Substitutions in a minibinder against an Aeribacillus DUF2521 protein

The target was a DUF2521 domain-containing protein from Aeribacillus. Its site was almost entirely helical and mixed aliphatic side chains with acidic, basic and neutral polar ones.

Target sequence: MNVITDFNERRQEKKLLTERKMLKDLPIRKLKNMIDEWFNPFFQKRFHKTAMEEECVHSAIESFLLGAAYSRFGYYGESMEQANTRCIQEEQELINNLFDNILYLARESNDDFVMESIYLTCQHFIHYWWEEGFLAGKKRYKLKL

Starting binder, a 63-residue design with two helices: DDNMEEILDILERLIRRTERRLDFLERSGDGSRESRRIIRRLKRRLRKLKRRFRRLRVVAAQE

Predicted structure:
Amino acid sequence: MNVITDFNERRQEKKLLTERKMLKDLPIRKLKNMIDEWFNPFFQKRFHKTAMEEECVHSAIESFLLGAAYSRFGYYGESMEQANTRCIQEEQELINNLFDNILYLARESNDDFVMESIYLTCQHFIHYWWEEGFLAGKKRYKLKL
Amino acid sequence: DDNMEEILDILERLIRRTERRLDFLERSGDGSRESRRIIRRLKRRLRKLKRRFRRLRVVAAQE
């Protein structure tokens, strides 16, 4: 029997259960309404809107979980901004990934003003859901104590 | 329960869409550096998507 393997398996199971519990707290209806309001103006065809929603939901899930992962620092006294600086590179990667996917689906890459508008929307969208995850995670962390 | 089921459904659809896009690019790609870069990025994303889906689905089965 491999004690190291058993320890790692228990740690992964606890992490997976935590992530599942956090995602039960994700307000999916609010998320979908926000996606429609914020990103719909960049798309003219309904087919692209379905694909756009799928990409945005995935990005919000990853951002929400990232915020939750850093929420313990907020519980111990850091401001949300301070905790965010700890994962700024991971958050930026999520922003860039969403931007690339939205730009591909919108097919409007030649207009600098539209590209900047899409980028800023992605930035605000990712950060909003990071904050939601941070706040939900801080609340859940408090209740565990 | 309903929230998680919807999330899993959305992720599964995105996985299928990403697989189809990747298959199209691999069959119709011109072998350029840009085409290969896009394919690598999609493969990395697909791995991350599948990992997220399996992890959430496995926990659901254990409940």

All structures were computed, and every statement about binding is a prediction from the modeled interface, not a measurement. Each mutant was made by substituting binder residues in the running best, which at first was the starting design.

1. V59F, late in helix 2, left predicted binding about unchanged. Binder Val59 had rested against target Arg20, whereas the larger phenylalanine lay against target Glu13, Leu16 and Leu17. The ring seemed to trade one packing surface for another of similar value, and the substitution was not kept.

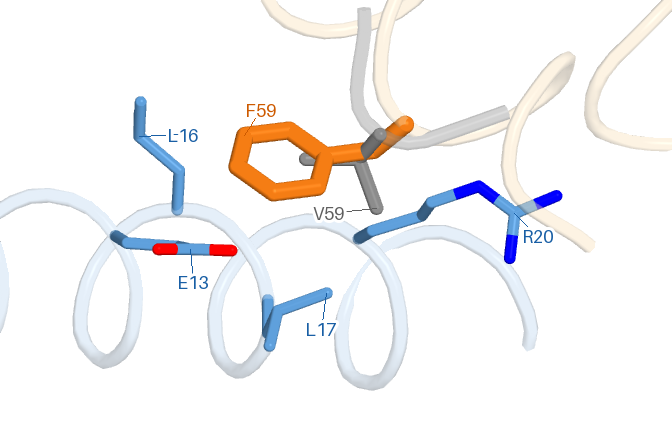
V59F beside target Glu13, Leu16, Leu17 and Arg20, with the old side chain gray, the new one orange and target residues blue. In every panel, a dashed line is a polar contact in that particular model; a bond that most other predictions lack is treated as absent in the text.

2. R45H, in helix 2, came out ahead in the prediction. Binder Arg45 had formed a salt bridge with target Glu55. Histidine hydrogen-bonded to that glutamate and also to target Asn101, against which it packed, while binder Arg41 gained contact with target Asp100. The shorter side chain may have fitted this polar patch better, linking the acid to the neighboring amide. R45H was carried forward.

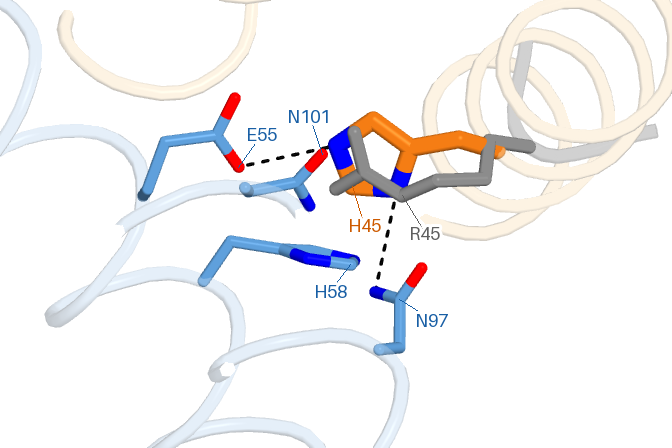
R45H with target Glu55, His58, Asn97 and Asn101.

3. I7K+R52K+L56I greatly reduced predicted binding. In helix 1, binder Ile7 had packed against target Ile61; lysine instead lay along target Leu23, Leu26 and Ile28 and hydrogen-bonded to the backbone of those leucines. In helix 2, Lys52 preserved the salt bridges to target Glu19 and Glu62, but Ile56 only grazed the surface, without the leucine's packing on target Leu23 or its backbone hydrogen bond to target Arg20. Placing a charge among aliphatic residues was a plausible cost, although I7K was not tested alone.

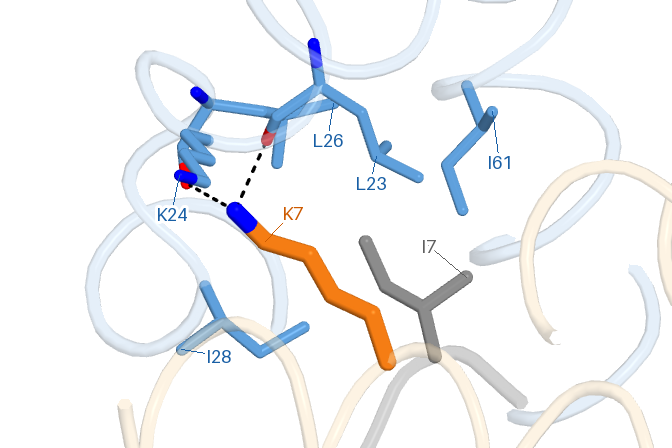
I7K with target Leu23, Leu26, Ile28 and Ile61.

4. R52K+L56D+V58S, all in helix 2, was far less likely to bind, by the model. Binder Lys52 retained the salt bridge to target Glu62 but lost the one to Glu19. Asp56 paired with target Arg20 and gave up the leucine's contact with target Leu23, while binder position 58 had no stable contact before or after. The new ion pair may not have repaid the lost bridge and packing, but the individual effects could not be separated.

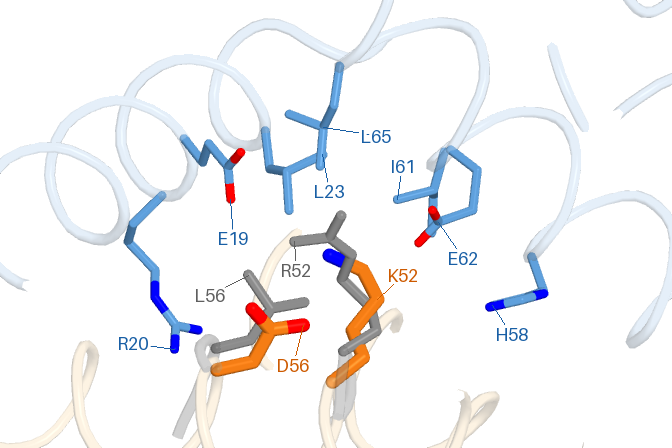
R52K+L56D with target Glu19, Arg20, Leu23 and Glu62.

5. N3K, at the start of helix 1, came out level in the prediction. Binder Asn3 had hydrogen-bonded to the backbone of target Leu23 and Leu26. Lysine bonded to that of Lys24 and Leu26, kept the packing on target Ile28 and also lay against Lys24. Either donor apparently suited this exposed stretch of backbone, and the running best retained asparagine.

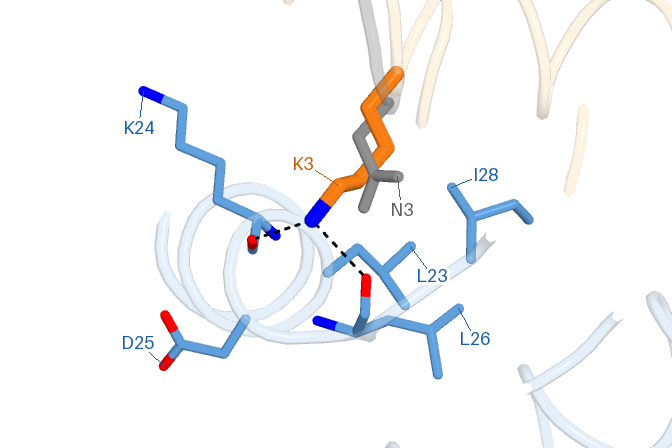
N3K with target Leu23, Lys24, Leu26 and Ile28.

6. N3K+L56T+Q62M improved predicted binding. Binder Lys3 hydrogen-bonded to the backbone of target Leu23, Lys24 and Leu26, whereas Thr56 made only a faint contact with Leu23. In the binder's terminal loop, Gln62 had lacked a stable partner, but methionine settled against target Leu16, Leu17 and Arg20. Binder Arg41 also gained a hydrogen bond to target Asn97. Covering the leucines with a flexible nonpolar chain was a reasonable explanation, though only N3K had been tested alone, with no clear effect. All three substitutions were carried forward.

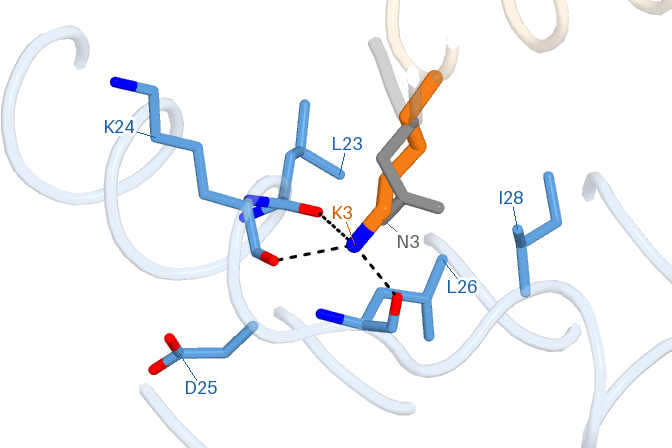
N3K in the triple mutant, with target Leu23, Lys24, Leu26 and Ile28.

7. M4F+V59F+E63D made no clear difference to predicted binding. Binder Phe4 extended the methionine's contact with target Leu23 to Arg20 and Lys24. Phe59 added target Glu19 and Leu23 to the valine's partners, Leu16 and Arg20, and the binder's terminal Asp63 formed a salt bridge with Arg20. Losses elsewhere, including the bond from binder Lys3 to the target Leu23 backbone, may have offset these additions. None of the substitutions was kept.

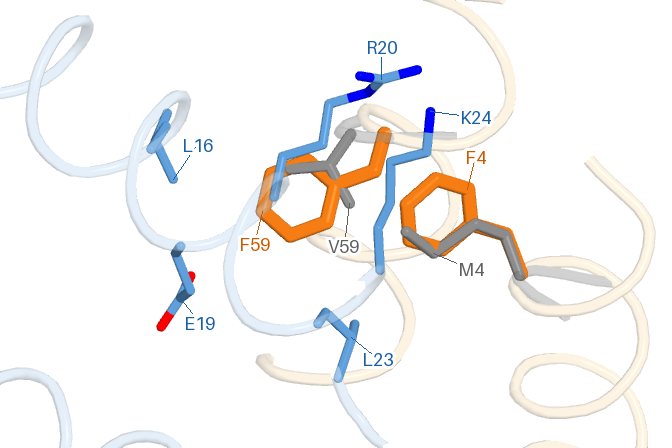
M4F+V59F with target Leu16, Glu19, Arg20, Leu23 and Lys24.

8. M4F+R41K+V59F was expected to bind about as well as the running best. Both phenylalanines sat as in the preceding mutant. In helix 2, binder Lys41 maintained the salt bridge to target Asp100 but lacked the arginine's hydrogen bonds to target Asn97 and Asn101. Those bonds were either dispensable or compensated for, and the running best stood.

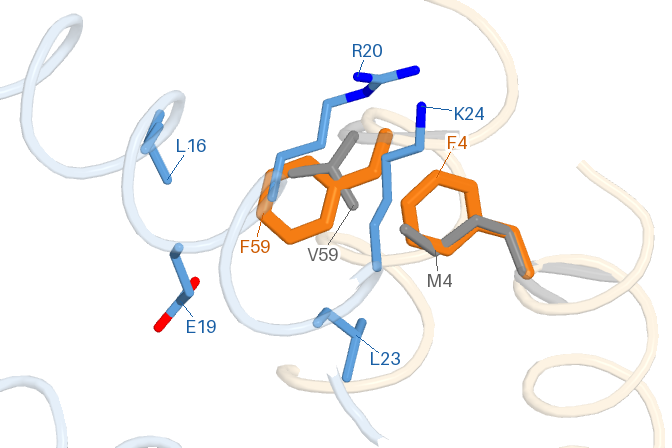
M4F+V59F in the mutant carrying R41K, with target Leu16, Glu19, Arg20, Leu23 and Lys24.

9. L11F+M62V+E63W came out behind in the prediction. In helix 1, binder Phe11 kept the leucine's contact with target His58 and also reached Ile61. In the loop, Val62 lost the methionine's hold on target Leu16, Leu17 and Arg20, and Trp63, like the glutamate before it, merely brushed Arg20. The result was consistent with a need for reach at position 62, although either aromatic substitution could have contributed.

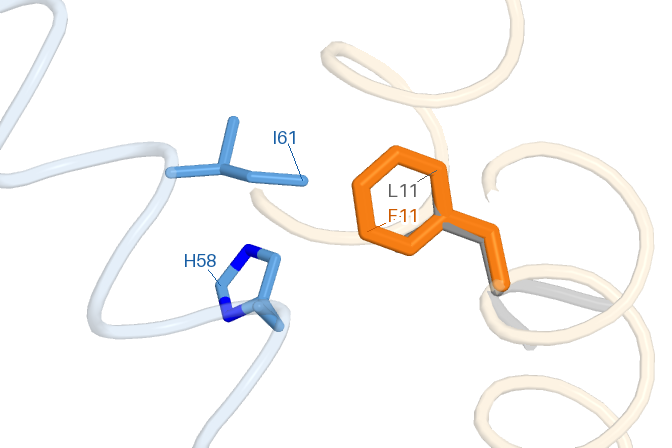
L11F with target His58 and Ile61.

10. With E63D alone, predicted binding was essentially unchanged. The binder's last residue went from a glancing contact with target Arg20 to a salt bridge. An ion pair at a chain end competes with water and restricts a mobile residue, which could explain the lack of benefit. Glutamate was retained.

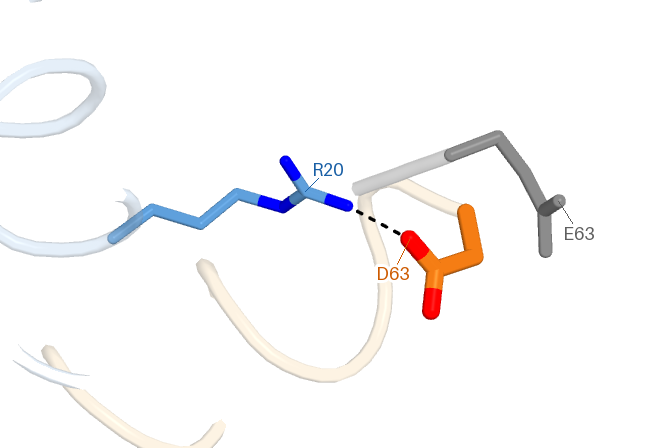
E63D with target Arg20.

11. K3L+M4K+K48Y was expected to be a weaker binder. Binder Leu3 still touched target Ile28, but its side chain could not donate hydrogen bonds to the target backbone. Lys4 lost the methionine's packing on target Leu23 and only skimmed the like-charged Arg20. In helix 2, Tyr48 remained as peripheral as the lysine had been. The losses at the start of helix 1 seemed the likeliest cause, though they were not isolated.

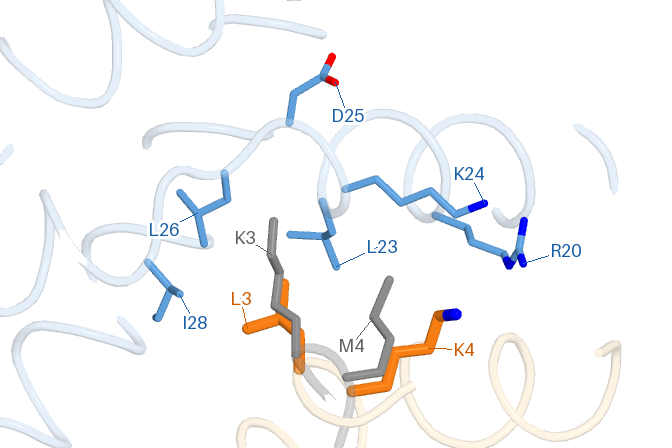
K3L+M4K with target Arg20, Leu23, Lys24, Leu26 and Ile28.

12. T56W fell far behind in the prediction. Where binder Thr56 had scarcely met target Leu23, tryptophan pressed against Leu23, Ile61 and Leu65. Meanwhile, binder Arg41 lost its hydrogen bond to target Asn97, binder Arg52 its packing on target His58, and binder Met62 its packing on target Arg20. Such scattered losses from a single substitution suggested that the indole was too bulky and shifted the seating of helix 2, despite its hydrophobic surroundings.

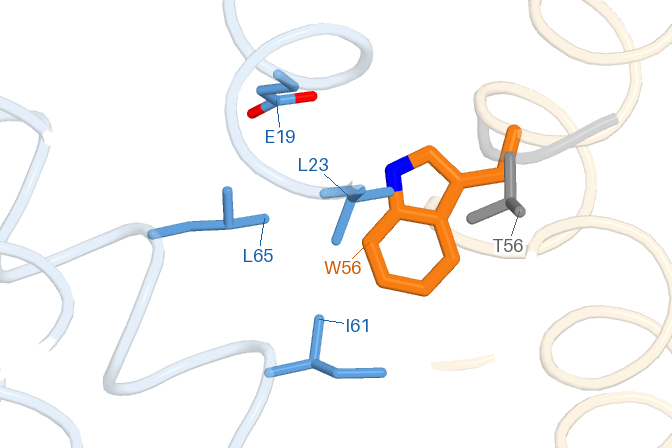
T56W with target Glu19, Leu23, Ile61 and Leu65.

13. H45K was about as likely to bind as the running best, by the model. Binder His45 had hydrogen-bonded to target Glu55, Asn97 and Asn101; lysine formed a salt bridge with Glu55 and kept a hydrogen bond to Asn101. The earlier advantage of histidine over arginine therefore probably did not depend on a ring or on removing charge. Reaching both Glu55 and Asn101 was what histidine and lysine shared. Histidine stayed.

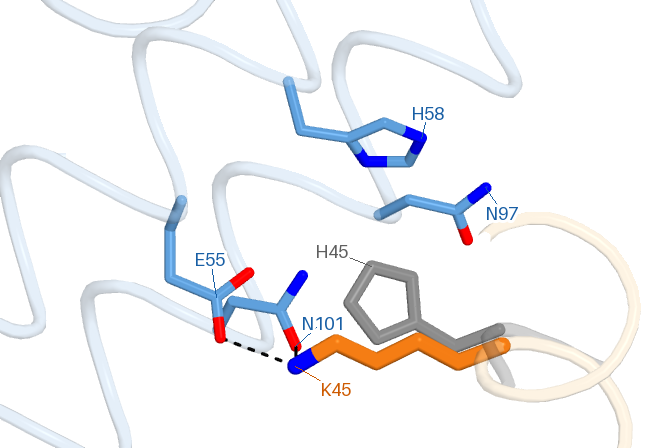
H45K with target Glu55, His58, Asn97 and Asn101.

14. H45N+R52N+E63I sharply reduced predicted binding. The mutant could not be placed reliably on the target, so its contacts were unknown. Binder Arg52 had bridged target Glu19 and Glu62 and leaned on His58, a role that a short, neutral asparagine would be unlikely to fill. Disruption of the hydrogen bonds from binder His45 may have added to the loss, whereas Glu63 had offered little contact to lose.

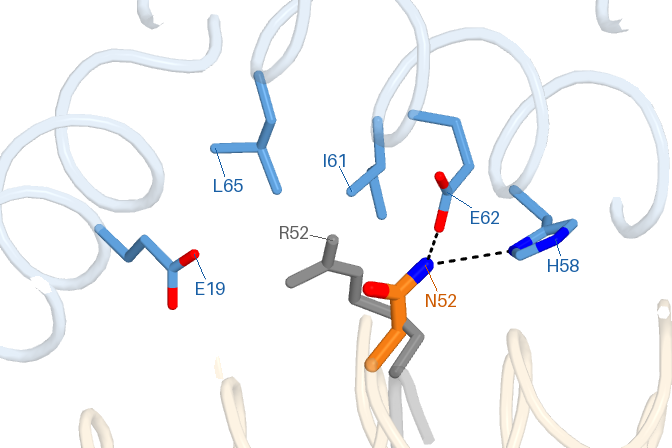
R52N with target Glu19, His58 and Glu62.

15. K48V, in helix 2, neither improved nor reduced predicted binding appreciably. Binder Lys48 had made only marginal contact with target His58 and Glu93, and valine was similarly aloof from target His58 and Glu62. This position at the rim appeared to need neither length nor charge. The substitution was not adopted.

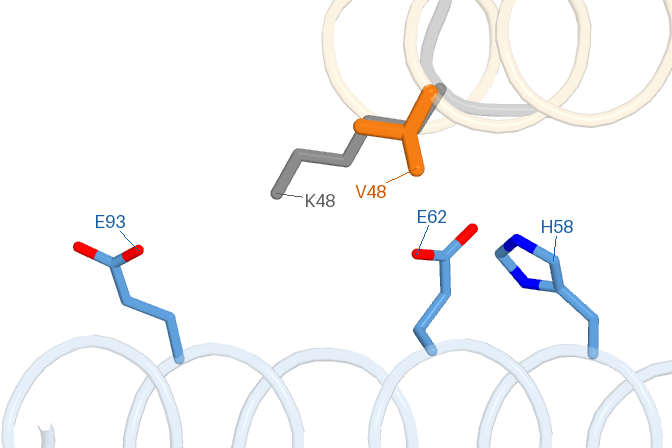
K48V with target His58, Glu62 and Glu93.

16. R17I+R21V+R55Y was much less likely to bind, by the model. No dependable arrangement of the complex emerged. In the running best, binder Arg17 had paired with target Glu54 and touched Ala51, binder Arg21 had rested on target Tyr104, and binder Arg55 had paired with target Glu19 while lying on Leu16. Removing partners for target glutamates from both helices probably mattered, but no single substitution could be blamed.

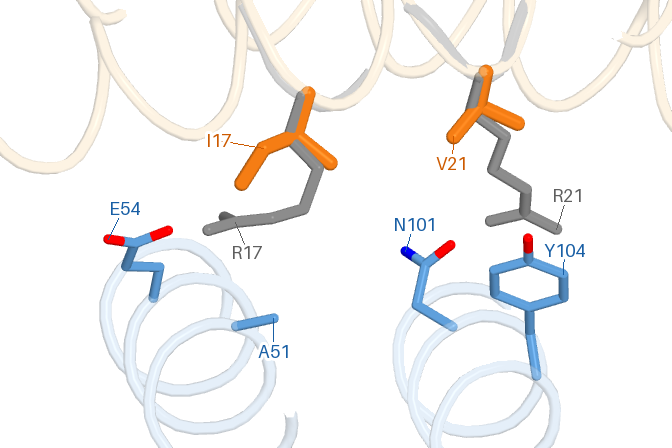
R17I+R21V laid onto the earlier design's pose, with target Ala51, Glu54, Asn101 and Tyr104.

17. R21W+R55M+A60V was expected to be a far weaker binder. Binder Trp21 maintained contact with target Tyr104 and added a hydrogen bond to it, while position 60 still had no stable partner. Met55 spread over target Leu16, Arg20 and Leu23 but could not form the salt bridge to Glu19. Binder Arg41 also lost its polar links to target Asn97 and Asp100. Together with the preceding mutant, this suggested that packing could not replace the charge of Arg55, although Arg21 was changed in both.

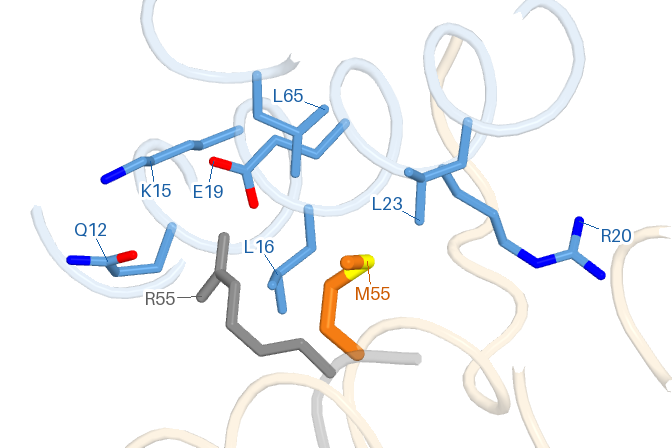
R55M with target Leu16, Glu19, Arg20 and Leu23.

18. M4F alone left predicted binding much as it was. Binder Phe4 covered target Arg20 and Lys24 in addition to the methionine's partner, Leu23, while binder Arg41 lost its hydrogen bond to target Asn97. The position apparently accepted a larger nonpolar group without profiting from it, and methionine was retained.

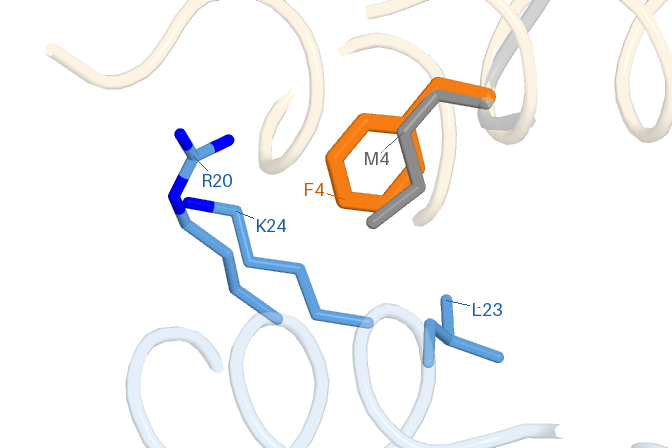
M4F with target Arg20, Leu23 and Lys24.

The overall best was mutant 6, which carried N3K+R45H+L56T+Q62M. It came out far ahead of the starting design in the prediction, and its interface was modeled with confidence.

Final sequence: DDKMEEILDILERLIRRTERRLDFLERSGDGSRESRRIIRRLKRHLRKLKRRFRRTRVVAAME

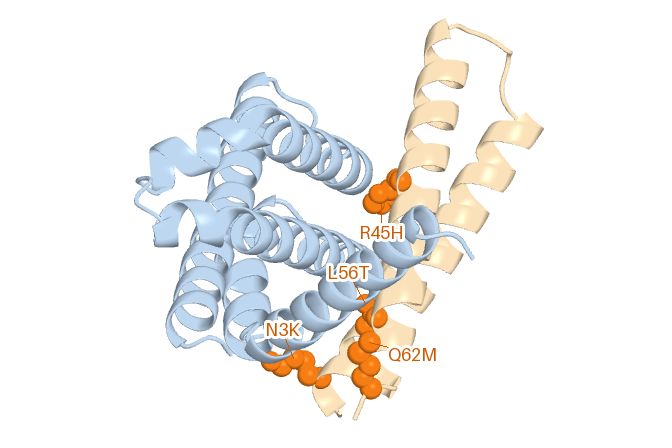
The final complex, with the target pale blue, the binder pale orange and the side chains that differ from the start as orange spheres.

The predictions favored a binder that met the target's acids with long basic side chains. Binder Arg13 and Arg17 paired with target Glu54, Arg41 with target Asp100, Arg52 with target Glu19 and Glu62, and Arg55 with target Glu19. Conversely, binder Glu6 paired with target Arg29 and Lys32. Aliphatic binder residues Ile7, Ile10, Leu11, Leu14 and Leu49 covered the region around target Val57, His58 and Ile61. None of these binder positions was varied alone, so their roles were inferred from contacts and, for some, from combined substitutions.

The favored designs also had a hydrogen-bond donor at binder position 3 for the target backbone, methionine or phenylalanine at 4, and histidine or lysine at 45 to reach target Glu55 and Asn101. The best design combined these with a small threonine at 56 and a long nonpolar chain at 62 over target Leu16 and Leu17.

The predictions disfavored tryptophan at binder position 56, as well as combinations that put lysine at 4 or 7, shortened Met62, or replaced the arginines at 17, 21, 52 or 55. Extra aromatic packing at 4 or 59 and a terminal salt bridge at 63 brought no predicted gain, so added contacts alone were a poor guide to a better design.